# A helical minibinder for the molybdopterin synthase sulfur carrier subunit

The target is the sulfur carrier subunit of molybdopterin synthase from Bacillales, a small protein that delivers sulfur during molybdenum cofactor synthesis. The site is a patch of hydrophobic side chains, flanked by an acidic loop and the C-terminal tail.

Target sequence: MINVLLFAGIREKAGRDTIRCERKGITVGELKLWLAETYPELADDMKRVMIAVNEEFADDSTVLKDGDQVAVIPPVSGG

Starting binder, 72 residues: PSEKTRKFIEKVEDLMFNAGKEELYEYLEREREKNSREEFEQLLEFAIEYNGEKYGEEAKRILRRFVDRFLQ

Computed backbone of the complex, before any changes:
């Protein structure tokens, strides 16, 4: 299970702090597609986000493991 | 901040949100080679502070961690 941590306007738009993803063996890029598909209200946000895996800046090609914490941070927090 | 500093900050921001860690690493390597150690570390501090003010503490912490590992 992958824990997706939501920040700033993404957190507010989703109405929650976290999303649990049960997909296995996926990349960050695939996770972003899954989020956009599963939570259509977040689809536009997924086009421009900073992603960290376990507090380390990541690429779309980063492979996710069970128990990973994935932070999704938009480019504008309140402005 | 100087024009040089603003361009550096803007490029780091762009790579954070439109690219990924590999592209940011490569950019920082090139900038390290163009500058003295002291100047480069100052540019990094400005970029980290700017991101903290604009995008919040989580973005700052992630960038700080990346930079710390880059310099080690």
């Amino acid at each position: 299970m992958i824990n997706v941590l939501l920040f700033a306007g993404i957190r507010e738009k989703a109405g929650r702090d976290t999303i649990r993803c049960e997909r296995k063996g996926i990349t960050v890029g695939e996770l972003k597609l899954w989020l956009a598909e599963t939570y259509p209200e977040l689809a536009d946000d997924m086009k421009r986000v900073m992603i960290a895996v376990n507090e380390e800046f990541a690429d779309d090609s980063t492979v996710l493991k069970d128990g990973d914490q994935v932070a999704v941070i938009p480019p504008v927090s309140g402005g | 901040p100087s024009e040089k500093t603003r361009k550096f900050i803007e490029k780091v921001e762009d790579l954070m949100f439109n690219a990924g860690k590999e592209e940011l690493y490569e950019y920082l390597e090139r900038e390290r080679e163009k500058n003295s150690r002291e100047e480069f570390e100052q540019l990094l501090e400005f970029a980290i502070e700017y991101n903290g003010e604009k995008y919040g503490e989580e973005a700052k912490r992630i960038l700080r961690r990346f930079v710390d590992r880059f310099l080690q």

Every structure and binding effect described here is computed, not measured. Each variant carries several swaps in the binder and is compared with the template, the best design up to that point.

## The rim and the hydrophobic centre

Should the binder carry N18W+E22K+K54T, its predicted affinity will fall. Binder Trp18 rests against target Arg48 where Asn18 made a hydrogen bond, and Thr54 trades a hydrogen bond with target Ser77 for simple contact with Val76. The binder's backbone hydrogen bonds to target Asp59 also go. These polar losses may outweigh the removal of Glu22's repulsion with that aspartate.

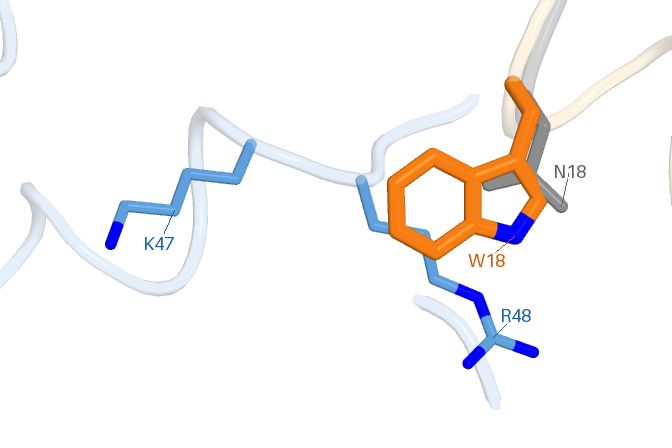
N18W beside target Lys47 and Arg48, with the old side chain gray, the new one orange and target residues blue. Here and below, any dashes link polar atoms that lie close in one sampled model; the text follows the consensus of the predictions, so the two can differ.

M16L+E58S+I62L leaves the modelled hold on the target far looser, with no dependable docking arrangement. In the template, binder Met16 and Ile62 share target Met50, Ile62 also covers Ala52 and Phe57, and Glu58 lies against target Phe7 and Ile73. Reshaping and shortening these side chains together may spoil the central fit.

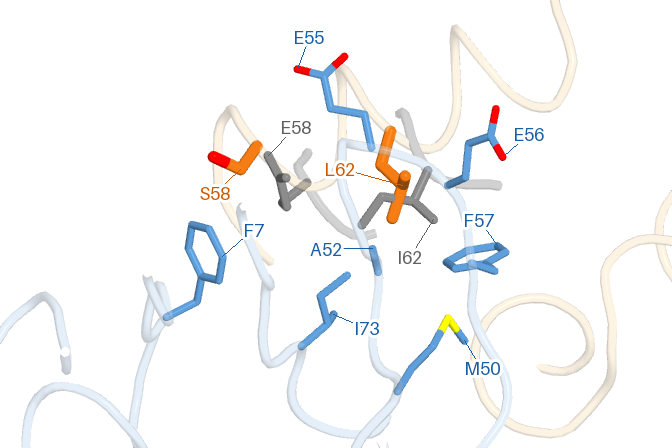
I62L and E58S among target Phe7, Met50, Ala52, Phe57 and Ile73.

The predicted interaction between the target and the Y55D+A59V+R65F variant suffers badly, and the binder cannot be placed reliably. Aspartate is a poor substitute for the binder's Tyr55 ring against target Pro75 and Val76, while Phe65 removes a positive charge beside target Glu56. Valine also adds bulk where binder Ala59 just grazes target Met50 and Ile73.

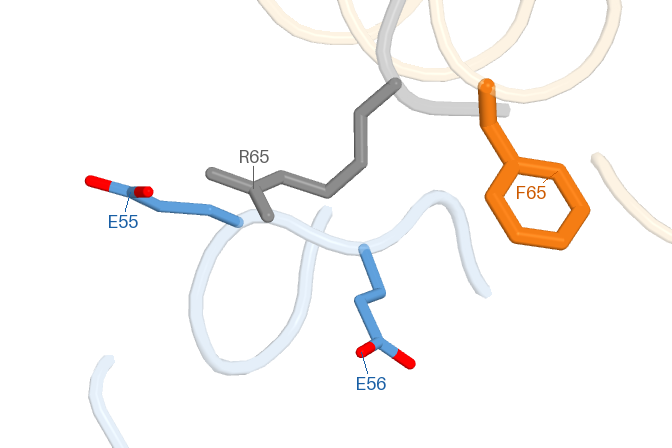
R65F near target Glu55 and Glu56, overlaid on the template's pose.

With L24M+I62F+F66V, computed affinity drops steeply and no clear binding mode emerges. The original binder residues all touch target Phe57. Enlarging one, shrinking another and making a third more flexible keeps the surface hydrophobic but probably loses its complementary shape.

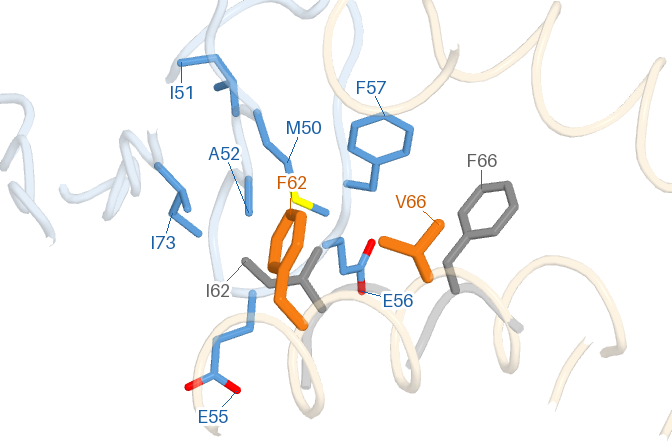
I62F and F66V around target Met50, Ala52 and Phe57, overlaid on the template's pose.

F17L+N18Q+L24K leaves the predicted hold much weaker. Binder Phe17 spans target Val49, Met50, Pro74 and Pro75, whereas leucine touches Arg48, Val49 and Met50 and misses the prolines. Gln18 lacks the hydrogen bond to target Arg48, Lys24 leaves target Phe57, and binder Lys21 loses contacts along the acidic loop. New contacts from binder Lys54 and Leu63 apparently cannot compensate.

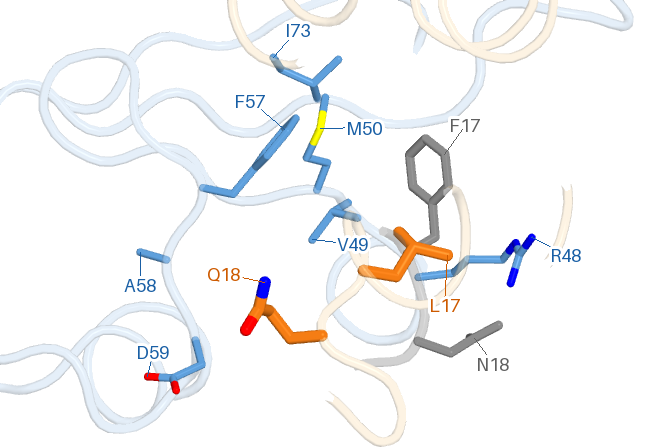
F17L and N18Q near target Arg48, Val49, Met50 and Asp59.

## The tail and the acidic loop

The computed interaction with the K54Q+Y55H+I62V variant benefits greatly. Binder Lys54 had a backbone hydrogen bond with target Ser77; now Gln54 and His55 both hydrogen-bond to the backbone of target Val76, and the histidine still lies against Pro75. Val62 keeps isoleucine's partners, target Met50, Ala52 and Phe57, while binder Ala59 settles against Met50. Polar anchoring of the tail and a closer central fit may both contribute. This variant becomes the template.

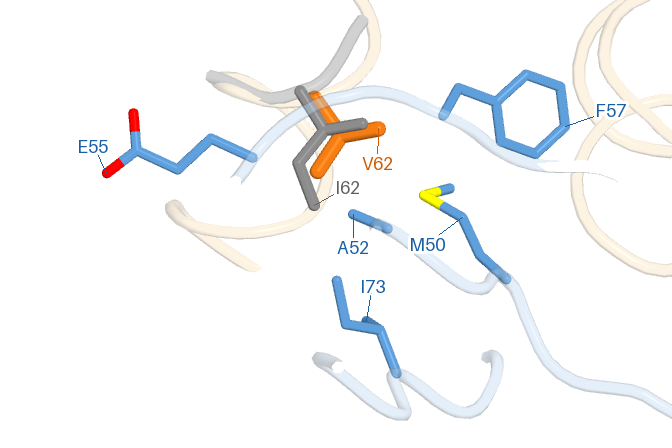
I62V facing target Met50, Ala52 and Phe57.

Should the binder carry L15Q+E58V+R65E, its expected affinity will fall sharply. Binder Gln15, like leucine, only brushes target Phe57, and Val58 retains contact with target Phe7 and Ile73. The conspicuous change is at binder position 65, where arginine's salt bridges to target Glu55 and Glu56 give way to a glutamate with no lasting contact, probably because like charges repel.

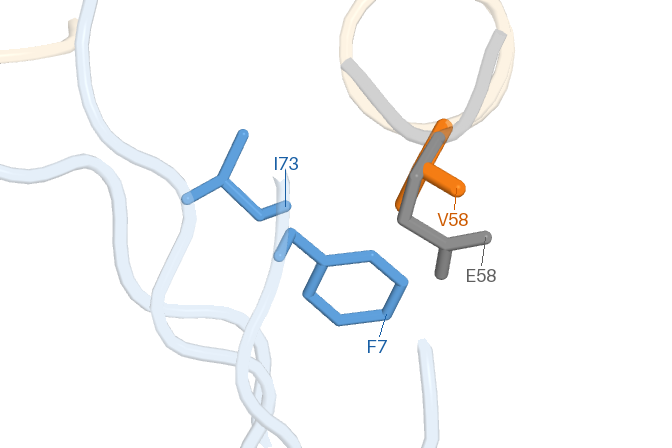
E58V beside target Phe7 and Ile73.

E23Y+E58I+R65K makes the modelled hold far looser. Binder Tyr23 removes an acid near target Asp59 but finds no partner, and Ile58 keeps target Phe7 and Ile73. Binder Lys65 pairs with target Glu56 but loses Glu55, suggesting that arginine's reach and broad charged group matter. Binder Ala59 also parts from target Met50.

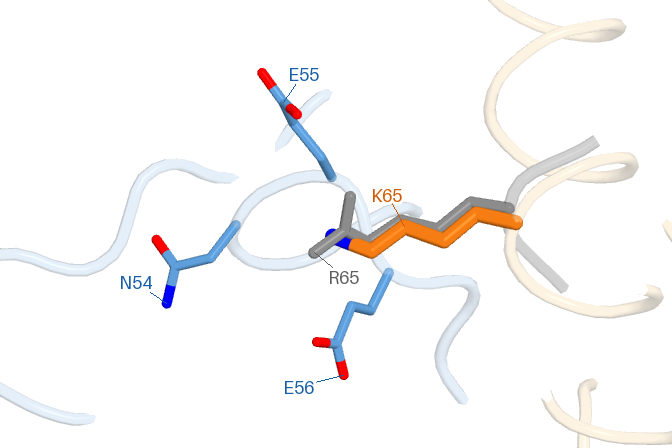
R65K near target Asn54, Glu55 and Glu56.

The predicted interaction with the L15T+K21T+E23D variant suffers heavily. Binder Thr15 remains peripheral, and neither Glu22 nor the new Asp23 stays close to target Asp59. Binder Thr21 still touches target Phe57 and Ala58 and hydrogen-bonds to Asp59, but lacks lysine's length and positive charge. That may matter beside an acidic loop, although the contacts hardly explain so large a loss.

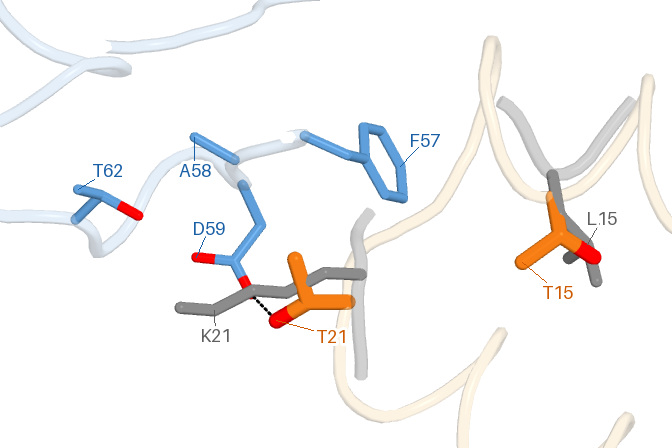
K21T and L15T near target Phe57, Ala58 and Asp59.

If the binder carries E22K+Y25R+L43M, its predicted affinity rises. Binder Lys22 keeps the backbone hydrogen bond to target Asp59 without glutamate's repulsion. Binder positions 25 and 43 make no persistent target contact before or after, and the contacts of binder Met16 with target Phe57 and binder Ala59 with target Met50 lapse. Better charge matching is plausible, but E22K also appeared in the first, weaker variant, so it cannot take sole credit. This variant becomes the template.

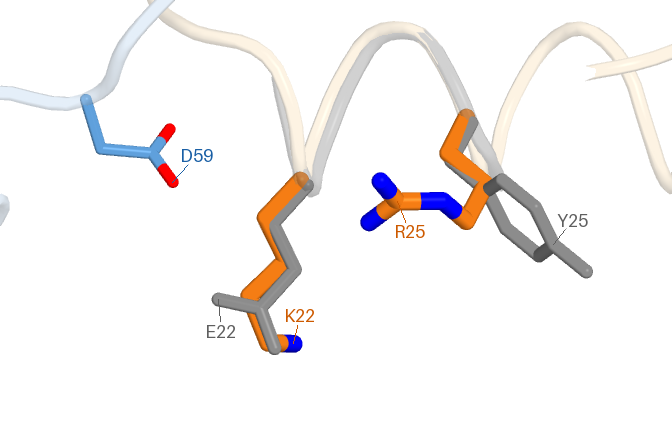
E22K and Y25R with target Asp59.

## The proline pair and the Met50 face

F17L+N18A+A59E leaves the computed hold much looser. Binder Leu17 keeps phenylalanine's backbone hydrogen bond with target Val49 but loses Met50 and Pro74, and Ala18 no longer reaches target Arg48. Binder Glu59 puts a charge against hydrophobic target Met50, and Gln54 releases the target's tail. A new salt bridge from binder Asp14 to target Arg48 seems insufficient to offset this.

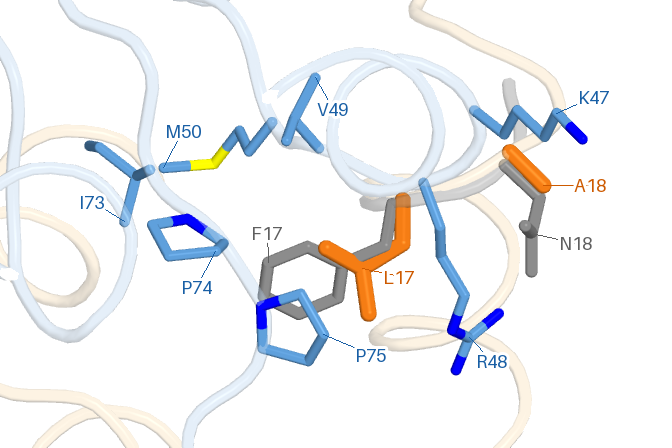
F17L and N18A near target Arg48, Val49, Met50, Pro74 and Pro75.

The modelled interaction with the K21R+H55R+R69E variant suffers severely, even though binder Arg21 gains a hydrogen bond to the backbone of target Phe57 and Asn18 gains one to target Arg48. Binder Arg55 bonds to the backbone of target Pro75 instead of Val76, which Gln54 also lets go. Binder Glu69 forfeits the salt bridge to target Glu56. The shifted tail contacts and reversed charge are both likely costs.

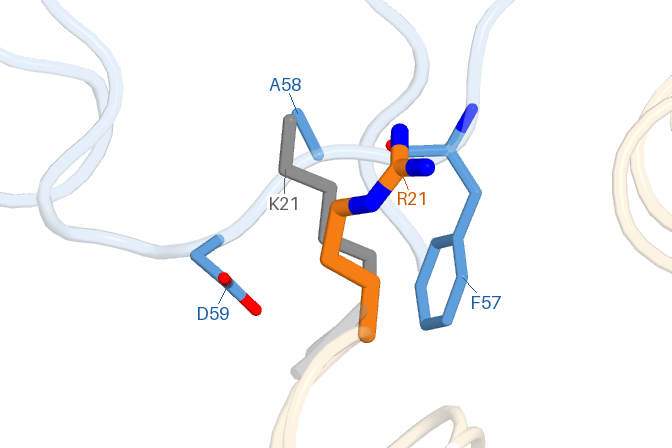
K21R alongside target Phe57, Ala58 and Asp59.

Should the binder carry G20L+E58I+A59L, its expected affinity will plunge, with no trustworthy placement on the target. Binder Gly20 skims target Phe57, Ala58 and Asp59, while binder Ala59 sits just off target Met50 and Ile73. Leucine may crowd either spot or strain the glycine's loop. The part played by binder Ile58, facing target Phe7, cannot be separated.

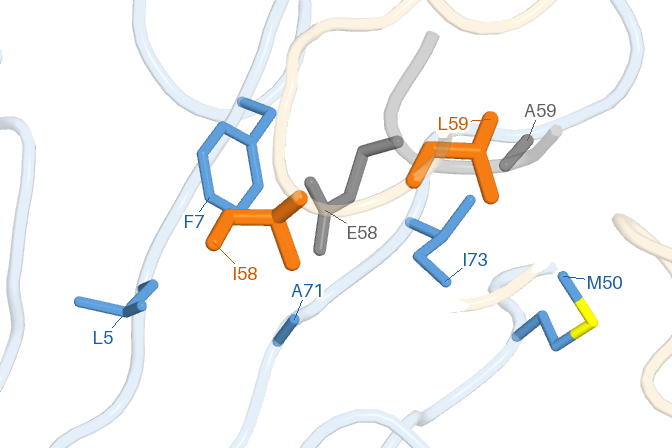
E58I and A59L near target Phe7, Met50 and Ile73.

R25Y+H55Y+V62I, which restores three starting residues, leaves the predicted hold far looser. Binder position 25 stays clear of the target, Ile62 keeps valine's partners and adds target Glu55, and binder Arg61 gains a salt bridge there. However, binder Tyr55 has no stable contact, and neither it nor Gln54 hydrogen-bonds to target Val76. Glutamine apparently needs the rest of the template to anchor the tail.

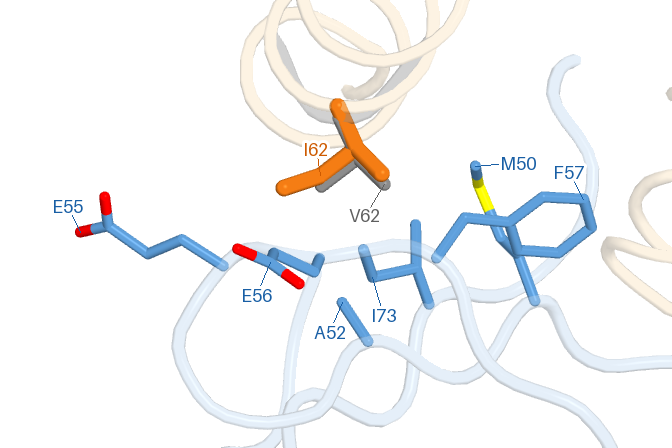
V62I among target Met50, Ala52, Glu55 and Phe57.

The computed interaction with the F17Q+G20F+Q54M variant suffers greatly, and its docking is uncertain. Polar glutamine replaces the binder ring that covers target Met50 and the prolines, phenylalanine adds bulk to the binder's glycine loop, and Met54 lacks the amide that bonded to target Val76. Any of these could be responsible.

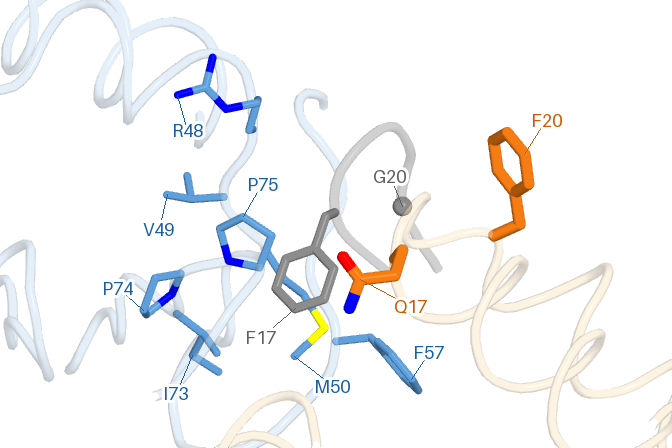
F17Q and G20F near target Met50, Phe57, Pro74 and Pro75.

With L24I+A59R+R65Y, predicted affinity falls steeply, and again no credible complex emerges. Isoleucine alters the branching of binder Leu24 against target Phe57, and binder Arg59 brings bulk and charge toward target Met50 and Ile73. Binder Tyr65 cannot reproduce arginine's salt bridge to target Glu55.

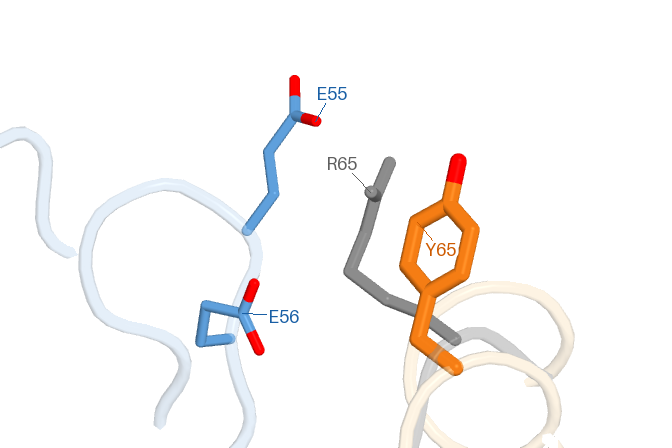
R65Y near target Glu55 and Glu56, overlaid on the template's pose.

## What the site asks of a binder

The best design combines K54Q+Y55H+I62V with E22K+Y25R+L43M. It is predicted to bind far better than the starting binder, and its interface is modelled with confidence.

Final sequence: PSEKTRKFIEKVEDLMFNAGKKELREYLEREREKNSREEFEQMLEFAIEYNGEQHGEEAKRVLRRFVDRFLQ

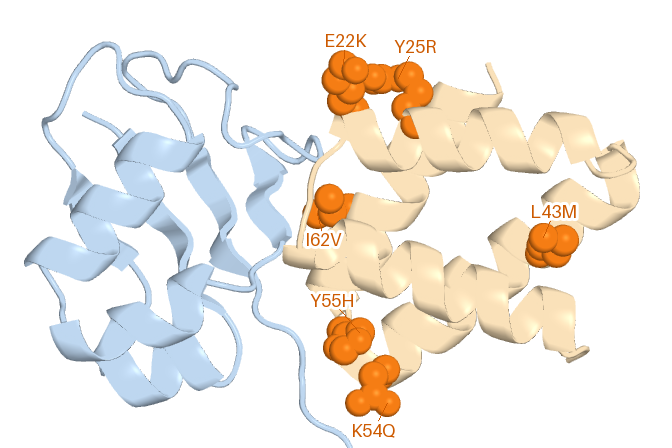
The final complex, with the target pale blue, the binder pale orange and side chains that differ from the start as orange spheres.

Because swaps always came in groups, preferences at single positions are inferences. At the centre, the predictions favor a closely fitted hydrophobic surface: binder Phe17 across target Met50, Pro74 and Pro75, a compact Val62 over target Met50, Ala52 and Phe57, and binder Met16, Leu24 and Phe66 around them. Binder Glu58 remains against target Phe7 and Ile73, where no variant with a hydrophobic replacement does better.

At the edges, they favor binder Gln54 and His55 hydrogen-bonding to the backbone of target Val76, and Asn18 beside target Arg48. The acidic loop suits positive side chains, with binder Arg65 and Arg69 paired to target Glu55 and Glu56, and Lys21 and Lys22 near target Asp59.

They disfavor acids at binder positions 65 and 69, larger residues in place of Gly20 or Ala59, a smaller or polar residue at 17, and changes that release the target's tail, even when new contacts appear elsewhere.